How does a small helical protein hold on to a surface where greasy side chains lie among loops, exposed backbone and acidic groups? It has to cover the nonpolar parts without stranding polar atoms away from water. That is the problem posed by this site on a phage tail tube protein from Sutterella.

The target sequence is: MDKLAGTCYVKVDGEMLLLQGSLALPLGTASRETIIANGKPVGYSETEVAPYISGTFVVNADFPLETLVNGTAMTVTAECANGLNYTLSDAYLAGDPPEWSPQDNSTVTLRFEGKKGAFA

The starting minibinder, 94 residues long, is: SLKALSKPDYIIYILQIFILLRQASREGQPSGIRVLGIFLSKSRRFFRAIDKGENIVEDLIDILDQLLAGDDVSPKRRRQARRIKREIEEAANQ

Backbone model:
């Protein structure tokens, strides 16, 4: 029986976040941009992309607020029903301030970035 | 005057304030560094107060006002702080 990847759990230092929407994980650690000179491609530049976990989560009574505020080097793990396991090490909350989503009844979008990400 | 917020609303605004202060700090704004330290030193009290149903609306606004009082805060961080403050005030007046 195949499981859909959309059924995922996210943990921050062992505390579960309830995922209500999409989960985004990186496939690689670099982006590439073509360099154009005299109207012709001559190569590319490569920029390393920070490993990340991004998702929309339910804000409920068990939301691990203190862990998220006081964490200086969190371990964030995405575990999906299809067996996909991604662990982000030395992570922090990144990006713009989280947005509340009234359509989803008290959800928040969070992005975690870290020093190292690994599929297990 | 200003009424207490729900626990989910406090969580959202605490996260927004934390990320704002960290962004200002990472950008080297001395007021961001200082106010982040104040915020973190009070954070355990905020978490306990939220669990007890106490009203911390004015405490959160005070954190934002301390950042806004800094002449070194960039225009982007200043706009962000004013937006969060306005949203808190609107939520607390409903």
């Amino acid at each position: 029986m195949d499981k859909l990847a959309g059924t995922c759990y996210v943990k921050v230092d062992g505390e579960m976040l309830l995922l209500q929407g999409s989960l985004a994980l990186p496939l690689g650690t670099a982006s590439r941009e073509t360099i154009i000179a005299n109207g012709k491609p001559v190569g590319y530049s490569e920029t390393e992309v920070a490993p990340y976990i991004s998702g929309t989560f339910v804000v409920n009574a068990d939301f691990p607020l203190e862990t998220l505020v006081n964490g200086t080097a969190m371990t964030v793990t995405a575990e999906c029903a299809n067996g996909l396991n991604y662990t982000l090490s030395d992570a922090y909350l990144a990006g713009d301030p989280p947005e509340w989503s009234p359509q989803d009844n008290s959800t928040v979008t969070l992005r975690f970035e870290g020093k190292k990400g690994a599929f297990a | 005057s200003l009424k207490a917020l729900s626990k989910p609303d406090y969580i959202i605004y605490i996260l927004q304030i934390f990320i704002l202060l960290r962004q200002a700090s990472r950008e080297g704004q001395p007021s961001g560094i200082r106010v982040l330290g104040i915020f973190l030193s009070k954070s355990r009290r905020f978490f306990r107060a939220i669990d007890k149903g106490e009203n911390i609306v004015e405490d959160l606004i005070d954190i934002l006002d301390q950042l806004l009082a800094g002449d070194d805060v960039s225009p982007k961080r200043r706009r962000q702080a004013r937006r969060i403050k306005r949203e808190i005030e609107e939520a607390a007046n409903q």

The binder's first helix lies across the site, while its second meets the target helix bearing L65, E66 and V69. Every structure here is computed, and each mutation's effect is inferred from a prediction rather than measured. Each candidate is built from, and compared with, the best design so far, called the working design.

Q: What does Q16R do in the binder's first helix?

A: It ranks far lower. The glutamine rests against target P97 and hydrogen-bonds to the backbone of P98, whereas the arginine candidate has no reliable placement. Arginine can also donate hydrogen bonds, but it may be too long to make this one.

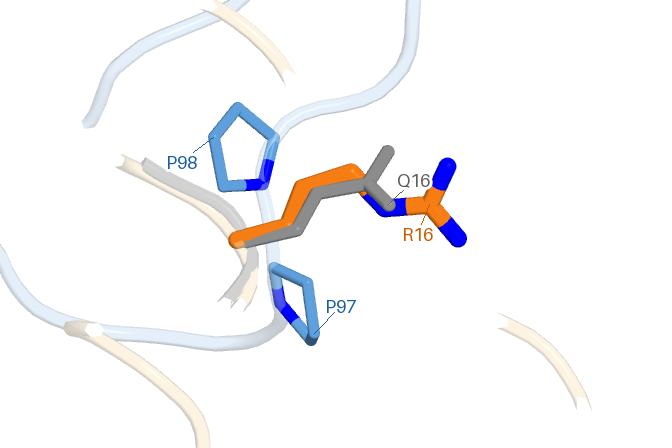
Q16R overlaid on the earlier pose near target P97 and P98, with the old side chain gray, the new one orange and target residues blue. Here and below, any dashes link polar atoms that lie close in one sampled model; the discussion ignores those that don't recur across predictions.

Q: How about Q23M, further along that helix?

A: It is expected to reduce affinity sharply, and the predicted complex becomes uncertain. The glutamine hydrogen-bonds to the backbone of target G95. Methionine has a similar reach but cannot donate a hydrogen bond, which may account for the loss.

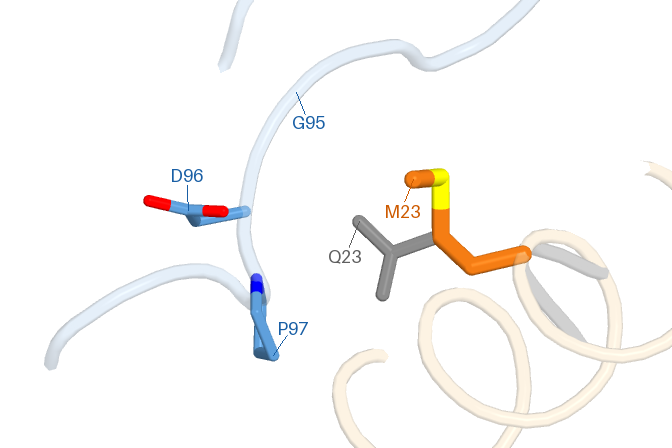
Q23M overlaid on the earlier pose beside target G95, D96 and P97.

Q: What follows from R22V together with S43M?

A: The pair ranks much lower. Binder R22 lies against target L93 and hydrogen-bonds to its backbone, a bond valine's side chain cannot make, while binder S43 only grazes target N70. The arginine looks like the greater loss, but with no trustworthy pose and both mutations present, we cannot assign the blame.

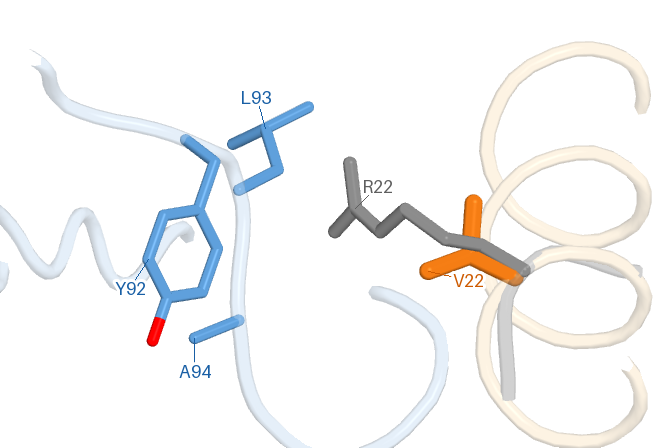
R22V overlaid on the earlier pose near target Y92, L93 and A94.

Q: What happens with R44K in the second helix?

A: A large reduction in affinity is predicted. The arginine forms a salt bridge with target E66, and the lysine candidate fails to settle convincingly on the target. Lysine keeps the positive charge, so charge alone does not explain the result.

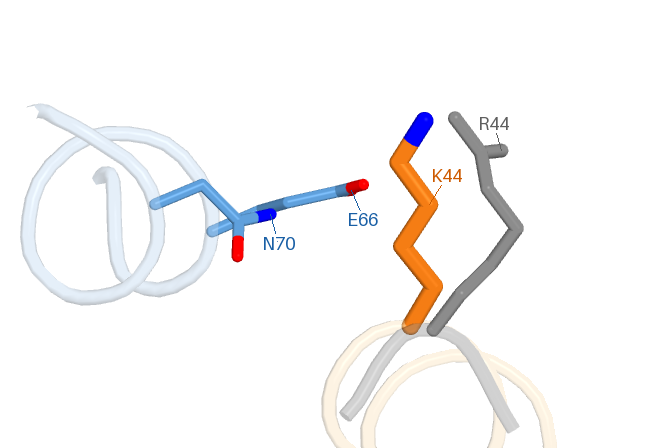
R44K overlaid on the earlier pose near target E66 and N70.

Q: And R44Q combined with F47W?

A: This candidate ranks far higher and becomes the working design. The salt bridge disappears, with Q44 only brushing target E66, so that bridge is not indispensable. Tryptophan covers target L65, E66 and V69 as phenylalanine did. On the first helix, L15 now reaches target V108, and F18 and I19 reach target L93. Better seating on the nonpolar surface may explain the gain, but neither mutation can take the credit alone.

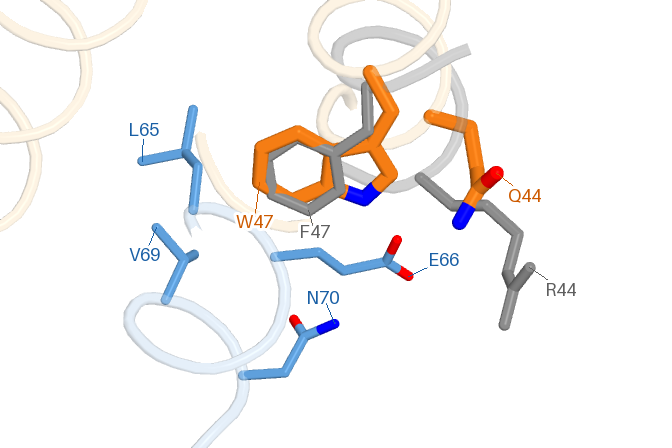
F47W and R44Q beside target L65, E66, V69 and N70.

Q: What comes of I12A, back on the first helix?

A: The candidate falls far lower in the ranking. Isoleucine nestles against target V59 and W100; with alanine, no dependable pose emerges. A methyl group is probably too small to cover those nonpolar side chains.

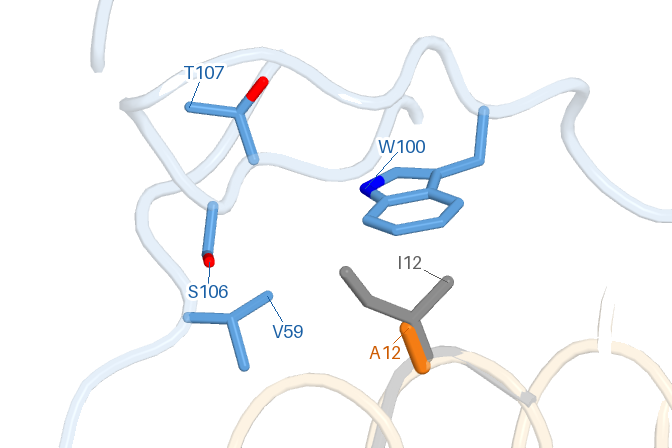
I12A overlaid on the earlier pose near target V59, W100, S106 and T107.

Q: How does L15V fare?

A: It is expected to reduce affinity greatly. The leucine fits among target F63, L65 and V108, and the valine candidate cannot be placed with confidence. Valine is still hydrophobic, but it is shorter and less suited to a helix, so it probably fills this space poorly.

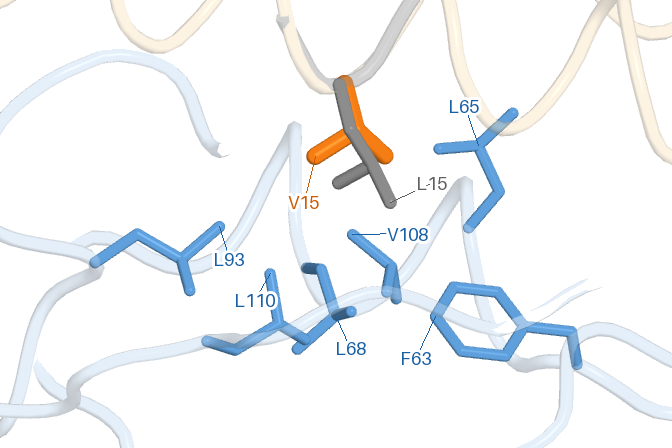
L15V overlaid on the earlier pose among target F63, L65, L68, L93, V108 and L110.

Q: What if P8K and S41A are made together?

A: They rank much lower, leaving the binding mode uncertain. Binder P8 makes only glancing contact with target V59 and S106, and binder S41 has no stable partner on the target. These contacts do not explain the drop, and either mutation could be responsible.

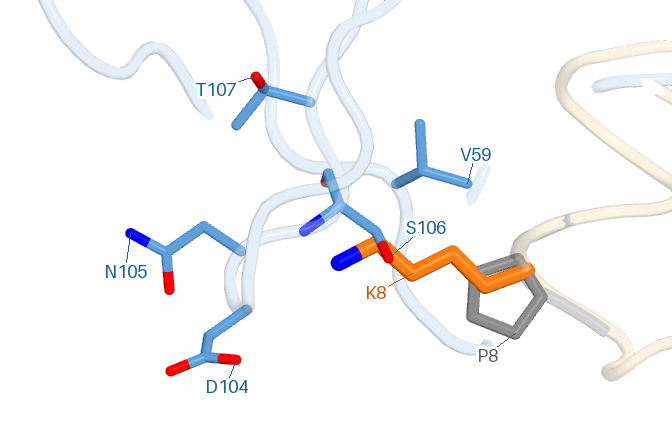
P8K overlaid on the earlier pose near target V59, N105 and S106.

Q: What is the effect of L15A?

A: Predicted affinity is again greatly reduced, with no credible pose. Alanine removes most of the side chain that meets target F63, L65 and V108. Together with the valine result, this suggests that the position needs leucine's reach as well as its nonpolar character.

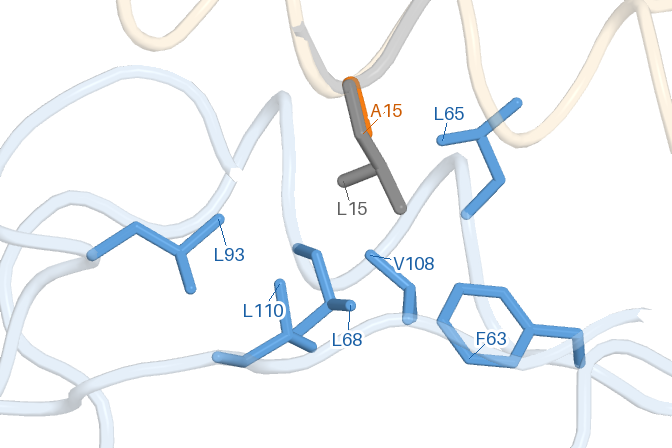
L15A overlaid on the earlier pose among target F63, L65, L68, L93, V108 and L110.

Q: Where does D9M, near the start of the first helix, leave us?

A: The ranking is essentially unchanged, so the aspartate stays. It only skims target W100, while methionine lies properly against the ring. An added nonpolar contact does not necessarily bring a predicted benefit.

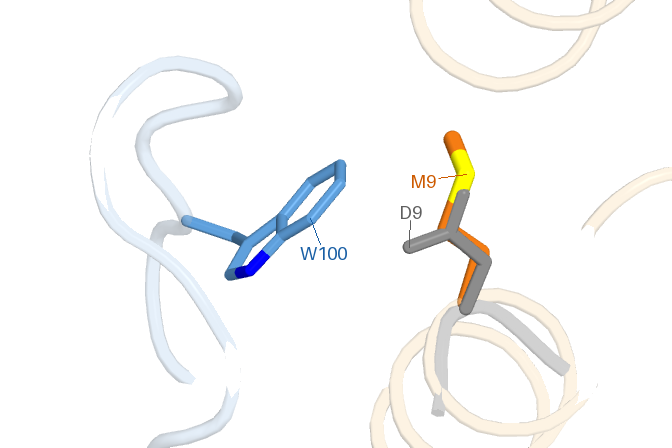
D9M beside target W100.

Q: What about F18S with F39W?

A: Affinity is expected to stay about the same, and neither mutation is kept. Binder F18 covers target V69 and L93, whereas serine just brushes V69; at binder position 39, both rings merely graze V69. Elsewhere, binder L15 gains target L68, R22 hydrogen-bonds to the backbone of target V69, and R83 meets target E99. Binder I12 loses target V59, and I19 loses target P98. These gains and losses may simply cancel.

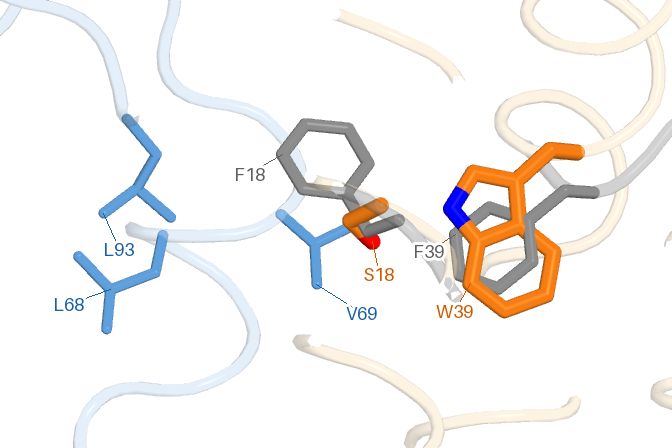
F18S and F39W near target L68, V69 and L93.

Q: What does R22L do by itself?

A: It ranks far lower and yields no reliable complex. In the working design, this arginine has only faint contact with target G71 and Y92, which hardly explains such a drop. Both candidates with a nonpolar residue here fare poorly, so the position may prefer a long, polar side chain.

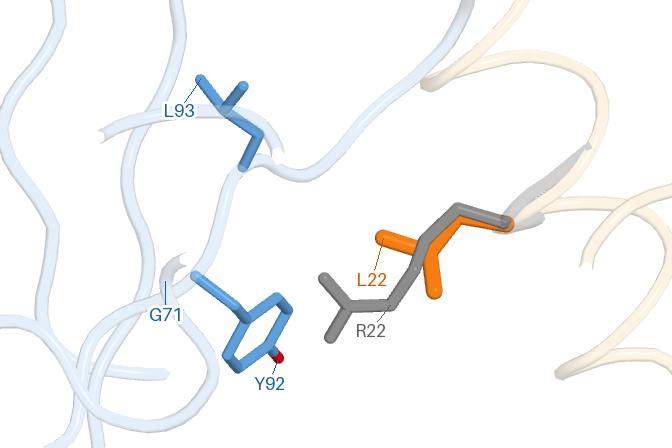
R22L overlaid on the earlier pose near target G71, Y92 and L93.

Q: How does the first helix respond to I19D?

A: The mutation is expected to reduce affinity steeply. Isoleucine lies over target L93, P97 and P98, and the aspartate candidate finds no convincing position. A carboxylate would probably give up water for little return on this nonpolar patch, and the nearby target D96 may repel it.

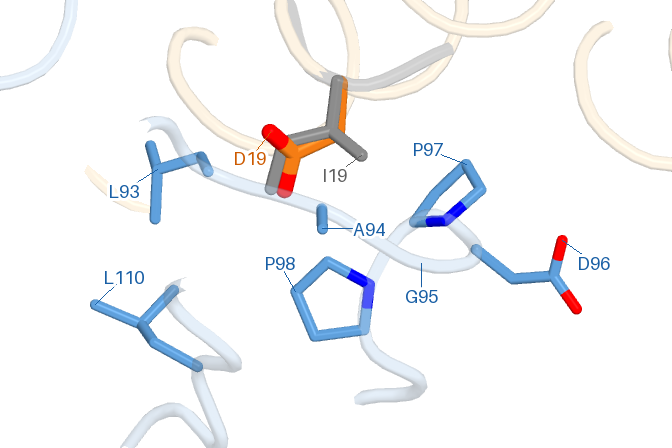
I19D overlaid on the earlier pose near target L93, D96, P97 and P98.

Q: What about Y13H, on the same helix?

A: It is expected to enhance affinity substantially, and it joins the working design. Tyrosine rests against target W100; histidine keeps that contact and adds a hydrogen bond to it. Nearby, binder D9 now hydrogen-bonds to target W100 and N105, and P8 settles against N105. Binder I19 loses target P98, and L20 loses target P97. The smaller, polar ring seems to let this end of the helix fit more closely.

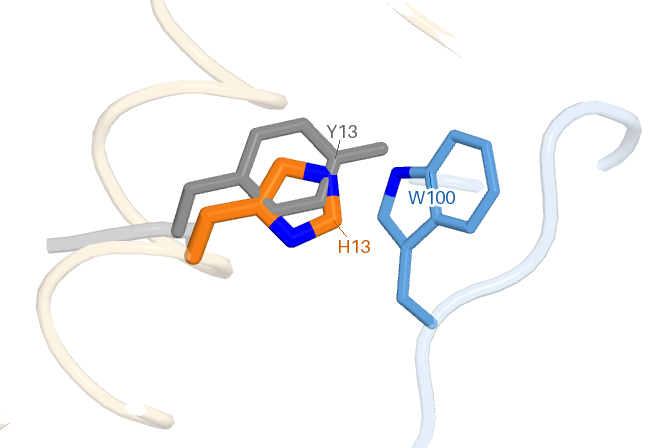
Y13H beside target W100.

Q: What happens with E87Q in the binder's fourth helix?

A: It ranks about level and is not adopted. The glutamate touches target W100 and sits near the like charge of target E99. Glutamine removes that charge and keeps the ring contact, so the repulsion appears to cost little.

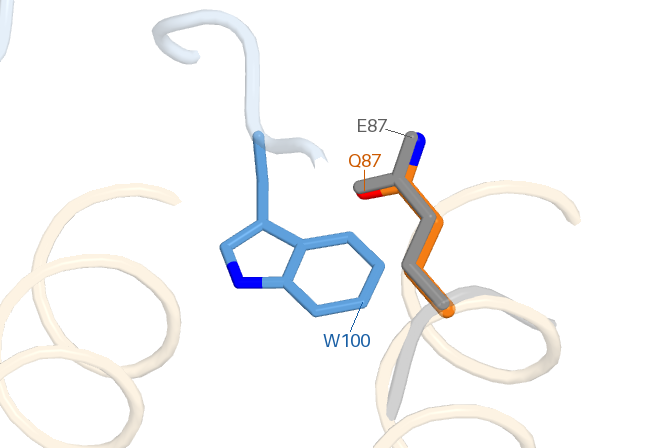
E87Q beside target W100.

Q: And E87A?

A: Little change in affinity is predicted, and the glutamate remains. Even alanine touches target W100, while shedding the charge near target E99. Neither length nor charge seems to matter much here.

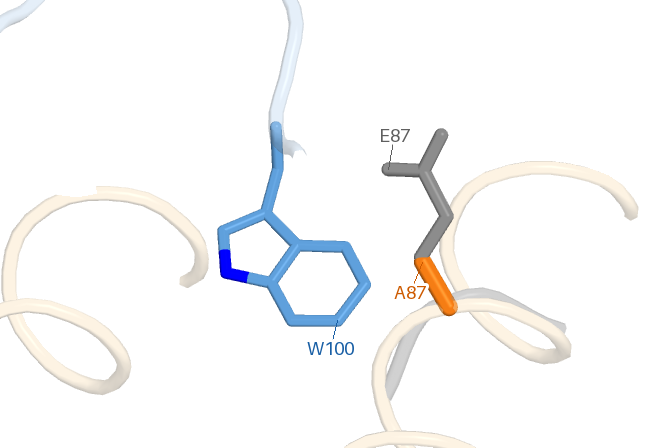
E87A beside target W100.

Q: What does W47L do in the second helix?

A: The candidate holds roughly the same rank, so tryptophan is retained. The ring covers target L65, E66 and V69 and by now also hydrogen-bonds to E66. Leucine keeps the packing against L65 and E66 but gives up the rest. In this design, then, a smaller hydrophobic side chain seems sufficient, which cautions against crediting the earlier gain to tryptophan's size.

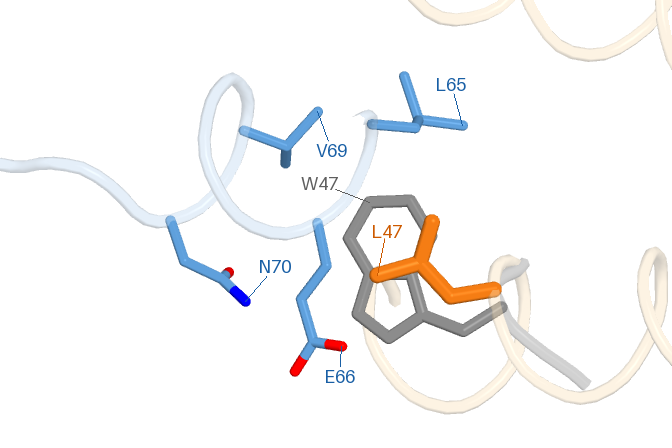
W47L beside target L65, E66, V69 and N70.

Q: What results from H13K together with Q23R?

A: The pair ranks far lower and is set aside. Binder H13 packs against and hydrogen-bonds to target W100, and Q23 rests on target G95; neither replacement keeps a steady contact. The binder shifts, separating its P8 from target N105 and its D9 from target W100. Long, positively charged side chains may fit poorly at one or both positions, but their effects cannot be separated.

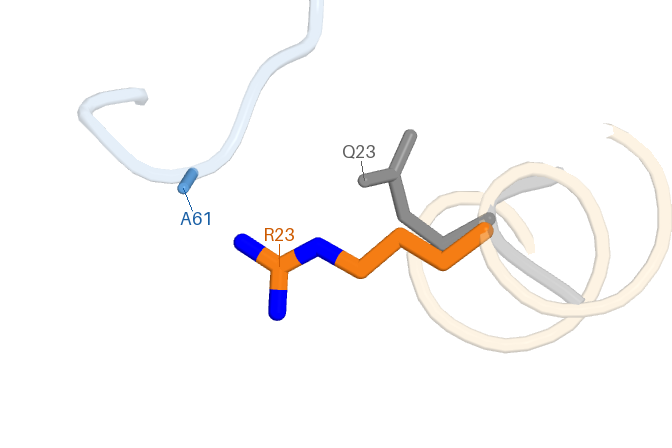
Q23R near target A61, with the old binder laid onto the new pose.

The best design overall carries Y13H, R44Q and F47W. It ranks far higher than the start, and its interface is predicted with confidence.

Its sequence is: SLKALSKPDYIIHILQIFILLRQASREGQPSGIRVLGIFLSKSQRFWRAIDKGENIVEDLIDILDQLLAGDDVSPKRRRQARRIKREIEEAANQ

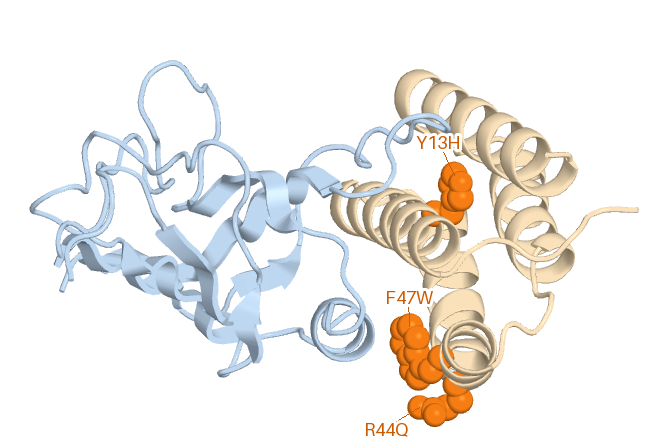
The whole final complex, with the target pale blue, the binder pale orange and the side chains that differ from the start as orange spheres.

So what does this target want from a binder? The predictions favor a helix with a well-filled hydrophobic face: I12 against target V59 and W100, L15 among target F63, L65 and V108, and I19 over target L93 and P97. Binder I11 and I14 add to that face, though they are untested. Around it, the predictions favor polar groups of the right reach, especially histidine at binder position 13 to hydrogen-bond with target W100, and glutamine at 16 for the backbone of target P98. Binder Q23 and R22 also seem worth keeping.

On the second helix, tryptophan or leucine at 47 serves against target L65 and E66, and alongside either one, glutamine at 44 does without a salt bridge. On the fourth, K76 and R77 pair with target D96, also untested, while position 87 is forgiving. The predictions argue against shrinking binder residues 12 or 15, putting an acid at 19, making 22 or 23 nonpolar, or assuming that a similar side chain will do the same job.